A nanobody against a stress-response A/B barrel protein

The starting design was a nanobody of 121 residues, set against a helical stretch and a neighbouring strand of a stress-response A/B barrel domain-containing protein from Spirosomataceae. Every structure and outcome described here came from prediction, and none was measured.

Target sequence: MAFACSPKEESQEVETEATSEANPITEPAEINPFIHHVYFYLNNPESKEDRDKLVEGLNKLAEVETIQAHYIGFPASTDREVIVKDYQVSWMCFFKNLEEEEMYQKDPIHLKFIEDYGHLWSTVKVYDSIGE

Starting nanobody, numbered sequentially along the chain: EVQLVESGGGLVQPGGSLRLSCAASGSISEIEAMAWYRQAPGKGRELVAGIFGGVLISYADSVKGRFTISRDNAKNTLYLQMNSLRPEDTAVYYCAFLVRLSGSSEWTNYWGQGTLVTVSS

This is the structural model for those sequences.
């Protein structure tokens, strides 16, 4: 896996098999990210050139300061019927919280991305989620 | 659903003017971008002018000072005033709106069908 997706772990060594005592509080998970996940549907789904242009734009968009981590993906070669594979590019971003995702939406880099690359897609589907 | 209706294209002599209109209909909740693109024969589609995030107004270098983009928010209508037209402005002009419905997980580009502008003597 080229990117780390789950950096949440127990911090200091808390992992002990205490048979007579419970540790009532472990170190909290350090990151409960706001996950902003976007699936792009291109106007020309079969065009490798257009897909590559979108990826070029996404690499520039990845420079927005509030993005903690990002991943650019494509439909996997899997075949179960439940698997959605009709998109062309997956853009997944991790933010500290909703406020920082909202700052991303208004960032000049984000507006420039729409200006330069927005003609490439017909629609995007957006799934926002938060950890607890 | 959103429908875009373009008007104002035609044949004009060099140095002339045209005004393009693009009226959006349907239940629009939020508009992220409104833009004019053009496509000349044998060329890719290029941005001519746009309004992005309600604040960024941008023009292609080739049209700066000659074209003016404007909008009427009450009517969801986008305009392109084209002055001092040149033969190289000949193209099919498309309007595009990038919209999101309130509470929707989708952003959708809607495109007009295009209006032909021909600049020829």
């Amino acid at each position: 896996m080229a990117f780390a997706c789950s950096p949440k772990e127990e911090s200091q060594e808390v992992e002990t098999e205490a048979t007579s005592e419970a540790n009532p509080i472990t170190e909290p998970a350090e990151i409960n990210p706001f996950i902003h996940h976007v699936y792009f549907y291109l106007n020309n789904p079969e065009s490798k050139e257009d897909r590559d242009k979108l990826v070029e734009g996404l690499n520039k968009l990845a420079e927005v300061e509030t993005i903690q981590a990002h991943y650019i993906g494509f439909p996997a070669s899997t075949d179960r019927e439940v698997i959605v594979k009709d998109y062309q590019v997956s853009w997944m971003c991790f933010f500290k919280n909703l406020e920082e995702e909202e700052m991303y939406q208004k960032d000049p880099i984000h507006l420039k991305f729409i200006e330069d690359y927005g003609h490439l897609w017909s629609t995007v589907k957006v799934y926002d989620s938060i950890g607890e | 659903e959103v429908q875009l209706v373009e008007s104002g294209g035609g044949l004009v002599q060099p140095g002339g003017s045209l005004r393009l209109s693009c009226a959006a209909s349907g239940s629009i909740s939020e508009i992220e971008a409104m833009a004019w693109y053009r496509q000349a024969p044998g060329k890719g589609r290029e941005l001519v002018a746009g309004i992005f995030g309600g604040v960024l107004i941008s023009y292609a270098d080739s049209v700066k000072g000659r074209f003016t983009i404007s909008r009427d928010n009450a009517k969801n209508t986008l305009y392109l005033q084209m002055n001092s037209l040149r033969p190289e402005d000949t193209a099919v002009y498309y309007c595009a709106f990038l919209v999101r419905l309130s509470g929707s997980s989708e952003w959708t580009n809607y495109w007009g069908q295009g209006t032909l502008v021909t600049v020829s003597s």

On the helical side, the binder's CDR2 residues F52, L56 and S58 met the target's L111, I114 and E115. Binder E32 and L98 also lay against target I114, while the framework residues Y37, L47 and W111 rested on target H119 or E115. CDR3 followed the target strand from S122 to K125, attached partly through backbone hydrogen bonds. Each variant was made from the best design so far, called the template, and compared with it.

The first variant combined F52Y and S58D in CDR2. F52 had packed against target I114 and E115, and S58 had hydrogen-bonded to that same glutamate. The variant ranked lower, and its position on the target was uncertain. Aspartate would replace a hydrogen-bond donor with a negative charge beside E115, a plausible source of repulsion, although the tyrosine's added hydroxyl may also have mattered.

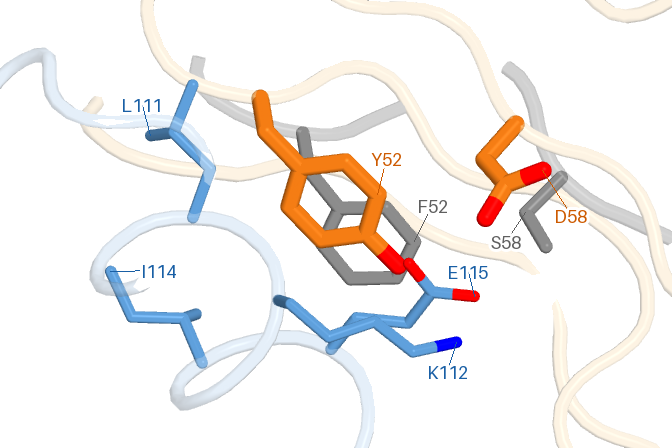
F52Y and S58D near target L111, K112, I114 and E115, with old side chains gray, new ones orange and target residues blue. The close-ups each come from a single predicted structure, whose polar contacts are dashed; the text follows the consensus of the predictions, so the two can differ.

S105G removed a CDR3 side chain that had only grazed target V124, K125 and V126. The modelled interaction got stronger, and this variant became the template. G105 formed a backbone-to-backbone hydrogen bond with target V126, extending the pairing along the strand. Glycine can adopt backbone angles that are difficult for other residues, which probably let the loop come into register.

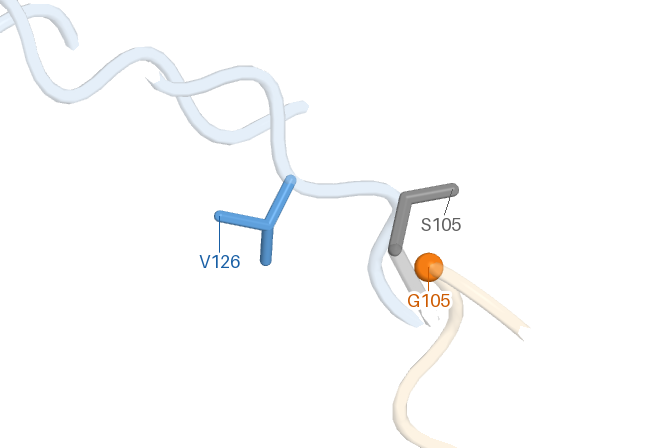
S105G beside target V126.

L98E and N109D made two CDR3 positions acidic. L98 had packed on target I114, while N109 had hydrogen-bonded to the backbone of target G118, W121 and S122. The result was a far poorer predicted binder with no reliable pose. Glutamate is ill suited to a nonpolar surface, and aspartate lacks the amide group with which asparagine donates hydrogen bonds to backbone carbonyls. Either could explain the loss.

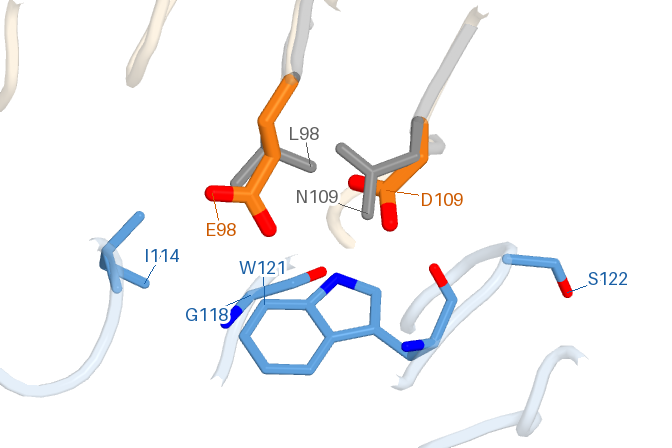
L98E and N109D laid onto the template's pose, with target I114, G118, W121 and S122.

L98P was paired with G105L, changing the leucine on target I114 and the glycine bonded to target V126. This variant ranked far lower and could not be placed with confidence. Proline might have distorted the base of CDR3, and leucine might have prevented the close backbone approach that glycine allowed.

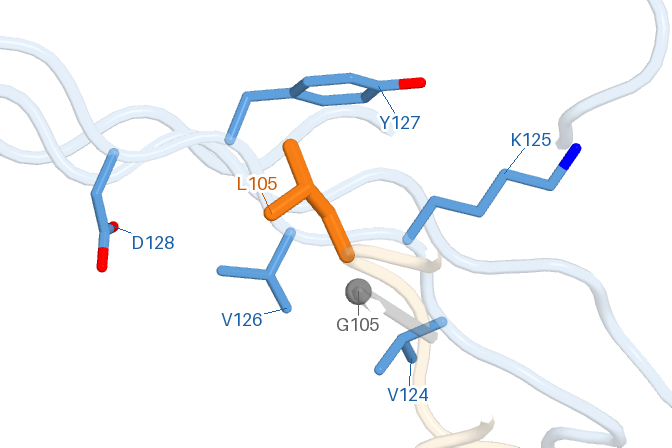
G105L laid onto the template's pose, beside the target stretch from V124 to D128.

L56D altered a single CDR2 residue, which had packed against target L111. The modelled interaction got much weaker, leaving no dependable pose. Because the edit stood alone, it showed that this position was sensitive. A nonpolar contact had probably given way to a charge that was costly to strip of water and lay near target E115.

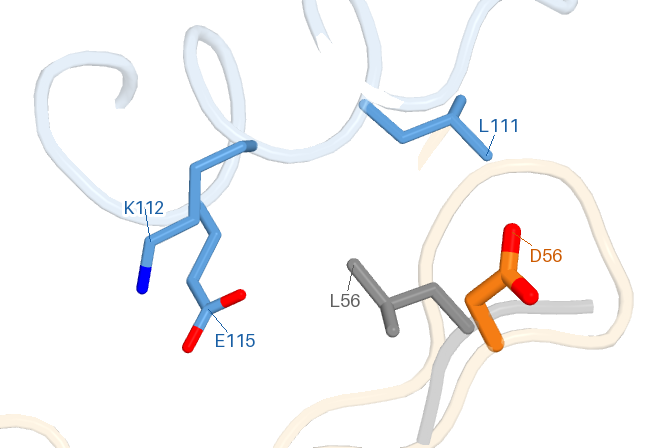
L56D laid onto the template's pose, with target L111, K112 and E115.

F52D and L98V changed two binder residues that had packed on target I114, with F52 also covering target E115. The pair ranked far lower, without a settled binding position. Both replacements offered less nonpolar surface to the isoleucine, and the aspartate could also have repelled the glutamate.

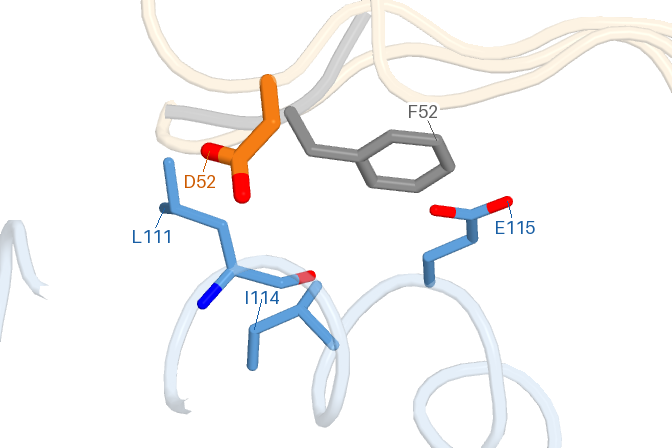
F52D laid onto the template's pose, with target L111, I114 and E115.

The next variant carried E32I in CDR1 and W107L in CDR3. E32 had lain against target I114, and W107 had packed on target V124 while bonding to the strand through its backbone. It was a much poorer predicted binder, and its pose was unresolved. Leucine can make the same backbone bonds as tryptophan, so the loss may have come from removing the broad ring, from the change in CDR1, or both.

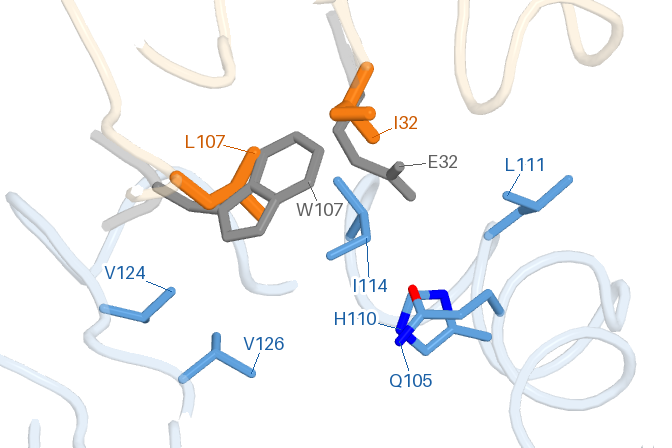
E32I and W107L laid onto the template's pose, with target residues including H110, I114, V124 and V126.

F52L replaced the ring over target I114 and E115, while G105R replaced the glycine paired with target V126. The modelled interaction became far weaker, and no pose was convincing. Leucine preserved the nonpolar character of position 52 but lacked its flat face. Arginine, like the earlier leucine at 105, may have restricted a backbone that needed freedom.

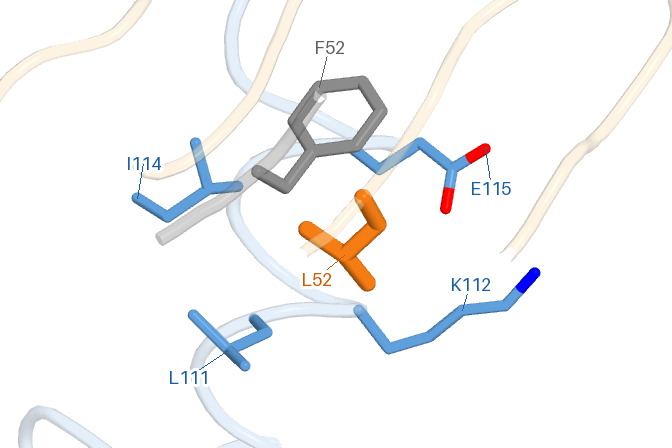
F52L near target L111, K112, I114 and E115.

L56P and T108D touched both parts of the site. L56 had rested on target L111, and T108 had both packed on and hydrogen-bonded to target T123. The variant ranked much lower, with its placement in doubt. Proline could have bent CDR2 away from the helix, while aspartate would have lost the threonine's methyl group and hydroxyl donor.

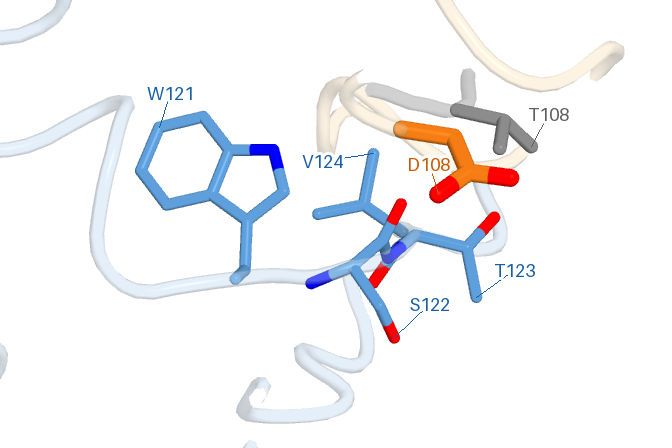
T108D laid onto the template's pose, beside target W121, S122, T123 and V124.

F52V and L56W shrank the binder residue over target I114 and E115 and enlarged the one on target L111. The combination gave a far poorer predicted binder that lacked a trustworthy pose. Both positions stayed hydrophobic, which suggested that shape mattered too: valine may have left a gap, or tryptophan may have crowded the helix.

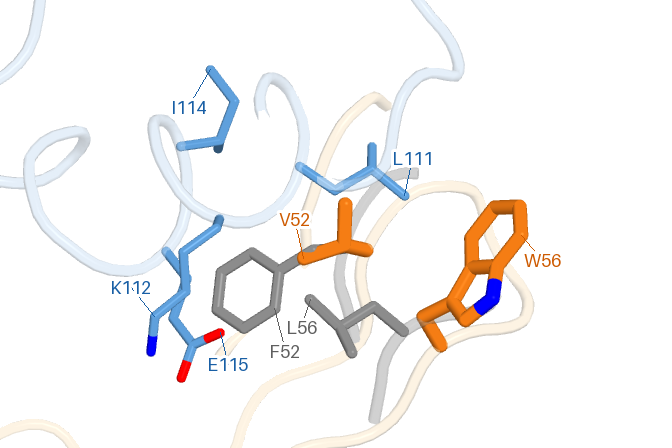
F52V and L56W laid onto the template's pose, with target L111, K112, I114 and E115.

E32H and E106V removed two binder glutamates. E32 had touched target I114, while E106 had packed against target K125 and formed a salt bridge with it. The modelled interaction weakened greatly, and the arrangement of the complex became uncertain. Losing the charge pair was a plausible cause, but the histidine's effect could not be separated from it.

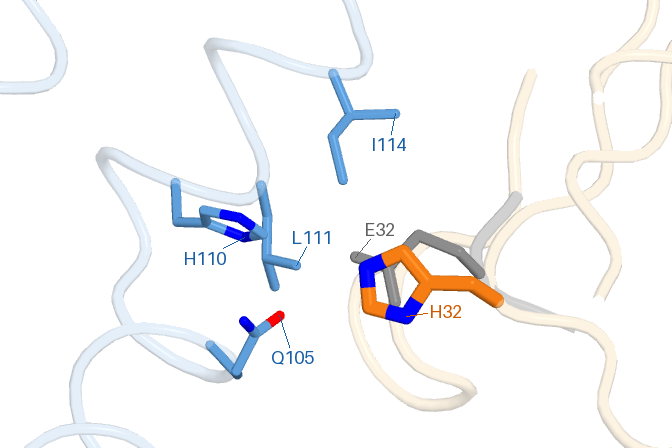
E32H near target Q105, H110, L111 and I114.

L98F and S102D both fell in CDR3, where L98 had packed on target I114 and S102 had made no lasting contact. This variant ranked higher and took over as the template. F98 still packed on I114, and D102 remained without a steady partner. The larger ring may have filled the nonpolar space better, which would fit the losses seen with glutamate, proline and valine here, although no variant tested it alone.

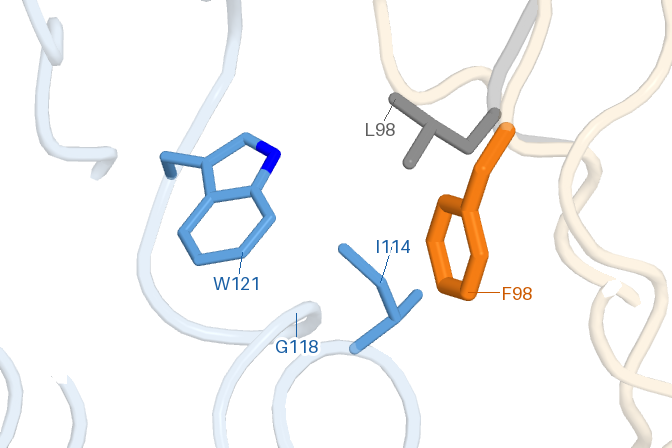
L98F beside target I114, G118 and W121.

G105F and N109L put hydrophobic side chains at both ends of the strand pairing. G105 had bonded to target V126, and N109 to the backbone of target G118, W121 and S122. The variant was a far poorer predicted binder and had no well-defined pose. Leucine could not supply the asparagine's side-chain hydrogen bonds, and phenylalanine may have been another obstacle to the close approach at 105.

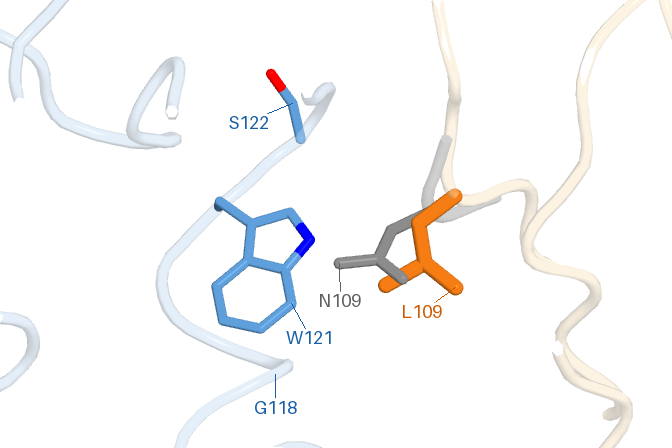
N109L beside target G118, W121 and S122.

G53A and S58G added a methyl group at one CDR2 position and removed the side chain at another. G53 had just brushed target L111, and S58 had hydrogen-bonded to target E115. The pair ranked far lower, with no credible placement. The serine's hydroxyl was necessarily lost, and alanine may also have strained a loop shaped around glycine.

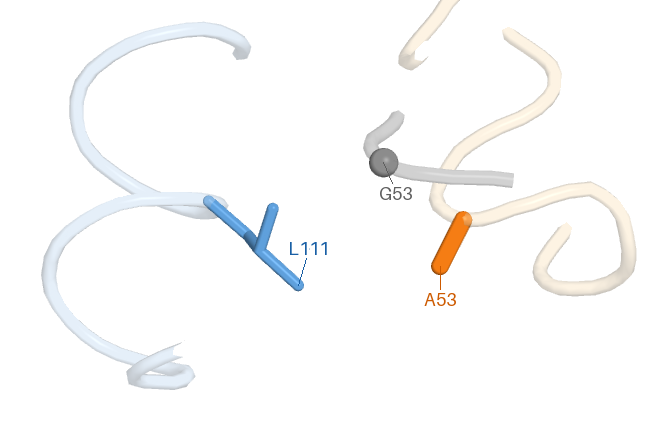
G53A beside target L111.

G103R changed a CDR3 glycine that had no steady contact with the target. The modelled interaction got far weaker, and the pose became unreliable. The contacts did not explain this. The loop may have needed glycine to turn, or may have had no room for arginine.

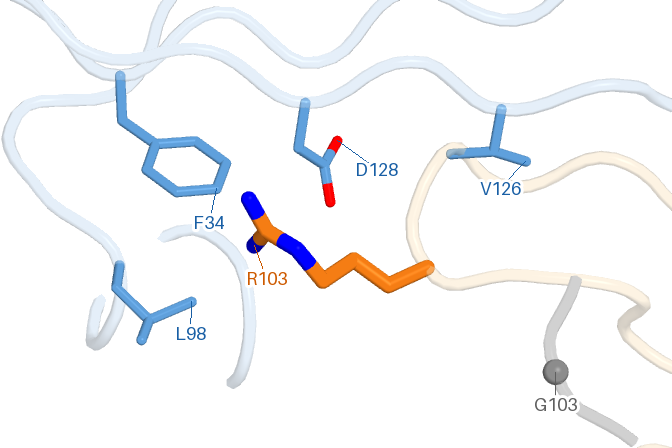
G103R laid onto the template's pose, with target F34, L98, V126 and D128.

V55I in CDR2 came with V99A in CDR3. V55 had made only glancing contact with target L111, and V99 had no regular partner on the target. The variant was a better predicted binder and became the template. I55 packed on target K106 and L111, A99 made no steady contact, and binder F98 gained packing on target V124. Isoleucine's extra reach may have helped, as may a shift in CDR3 permitted by the smaller alanine.

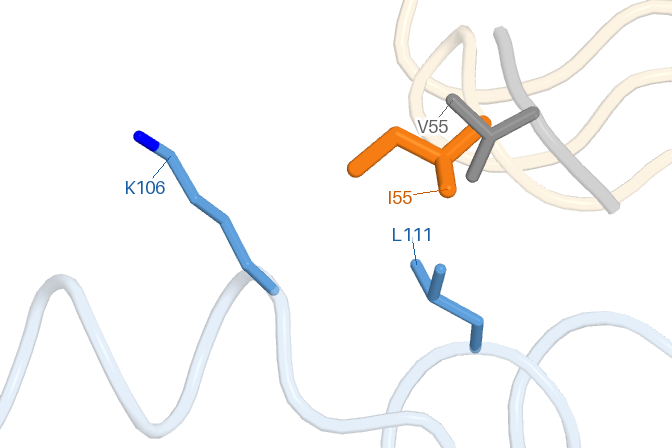
V55I with target K106 and L111.

G53R placed a long, charged side chain where the binder's glycine had lightly touched target L111. This variant ranked far lower and could not be positioned reliably. Together with the earlier alanine variant, it suggested that this part of CDR2 had little room for a side chain or depended on glycine's backbone freedom.

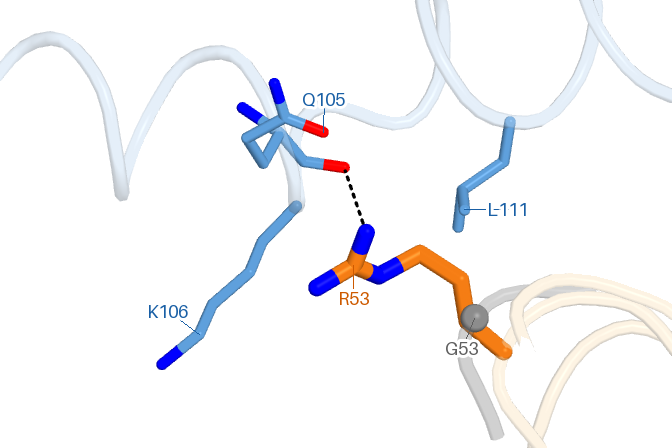
G53R near target Q105, K106 and L111.

The best design overall carried V55I, L98F, V99A, S102D and S105G. It ranked far higher than the starting nanobody, though its predicted interface was only moderately confident. In this complex, binder F98 packed on target W121 and V124 rather than I114.

Final nanobody: EVQLVESGGGLVQPGGSLRLSCAASGSISEIEAMAWYRQAPGKGRELVAGIFGGILISYADSVKGRFTISRDNAKNTLYLQMNSLRPEDTAVYYCAFFARLDGSGEWTNYWGQGTLVTVSS

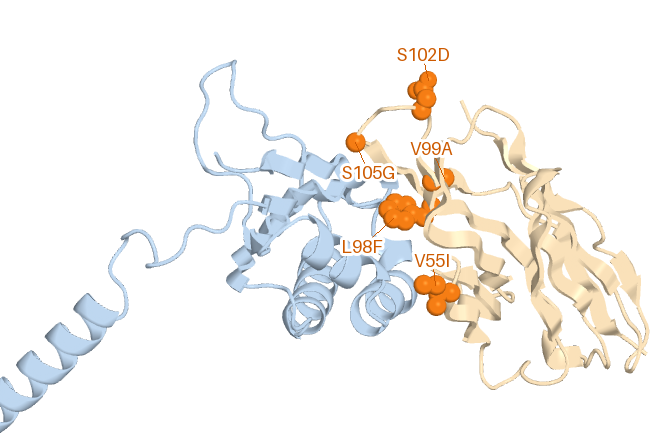
The whole final complex, with the target pale blue, the binder pale orange and side chains that differ from the start as orange spheres.

On the target's helical face, the predictions favored closely fitted nonpolar side chains: binder F52 over I114 and E115, L56 on L111, and I55 reaching K106 and L111. They also favored keeping the small hydrogen-bond donor S58 beside target E115, and an aromatic ring at binder position 98, next to target W121 and V124.

Along the strand, they favored a CDR3 able to pair backbone with backbone. That meant binder G105 against target V126, the broad ring of W107 on target V124, and the amide of N109 at the target backbone around G118 and W121. Binder T108 supplied a hydroxyl for target T123, and E106 an acidic partner for target K125. Several of these preferences rested only on paired edits and were therefore tentative.

The clearest things to avoid, judged by single edits, were aspartate at binder position 56 and arginine in place of the glycines at 53 and 103. More broadly, the predictions argued against acidic groups facing the target's nonpolar patch or E115, prolines at binder positions 56 and 98, smaller residues at 52, and bulky side chains at 105.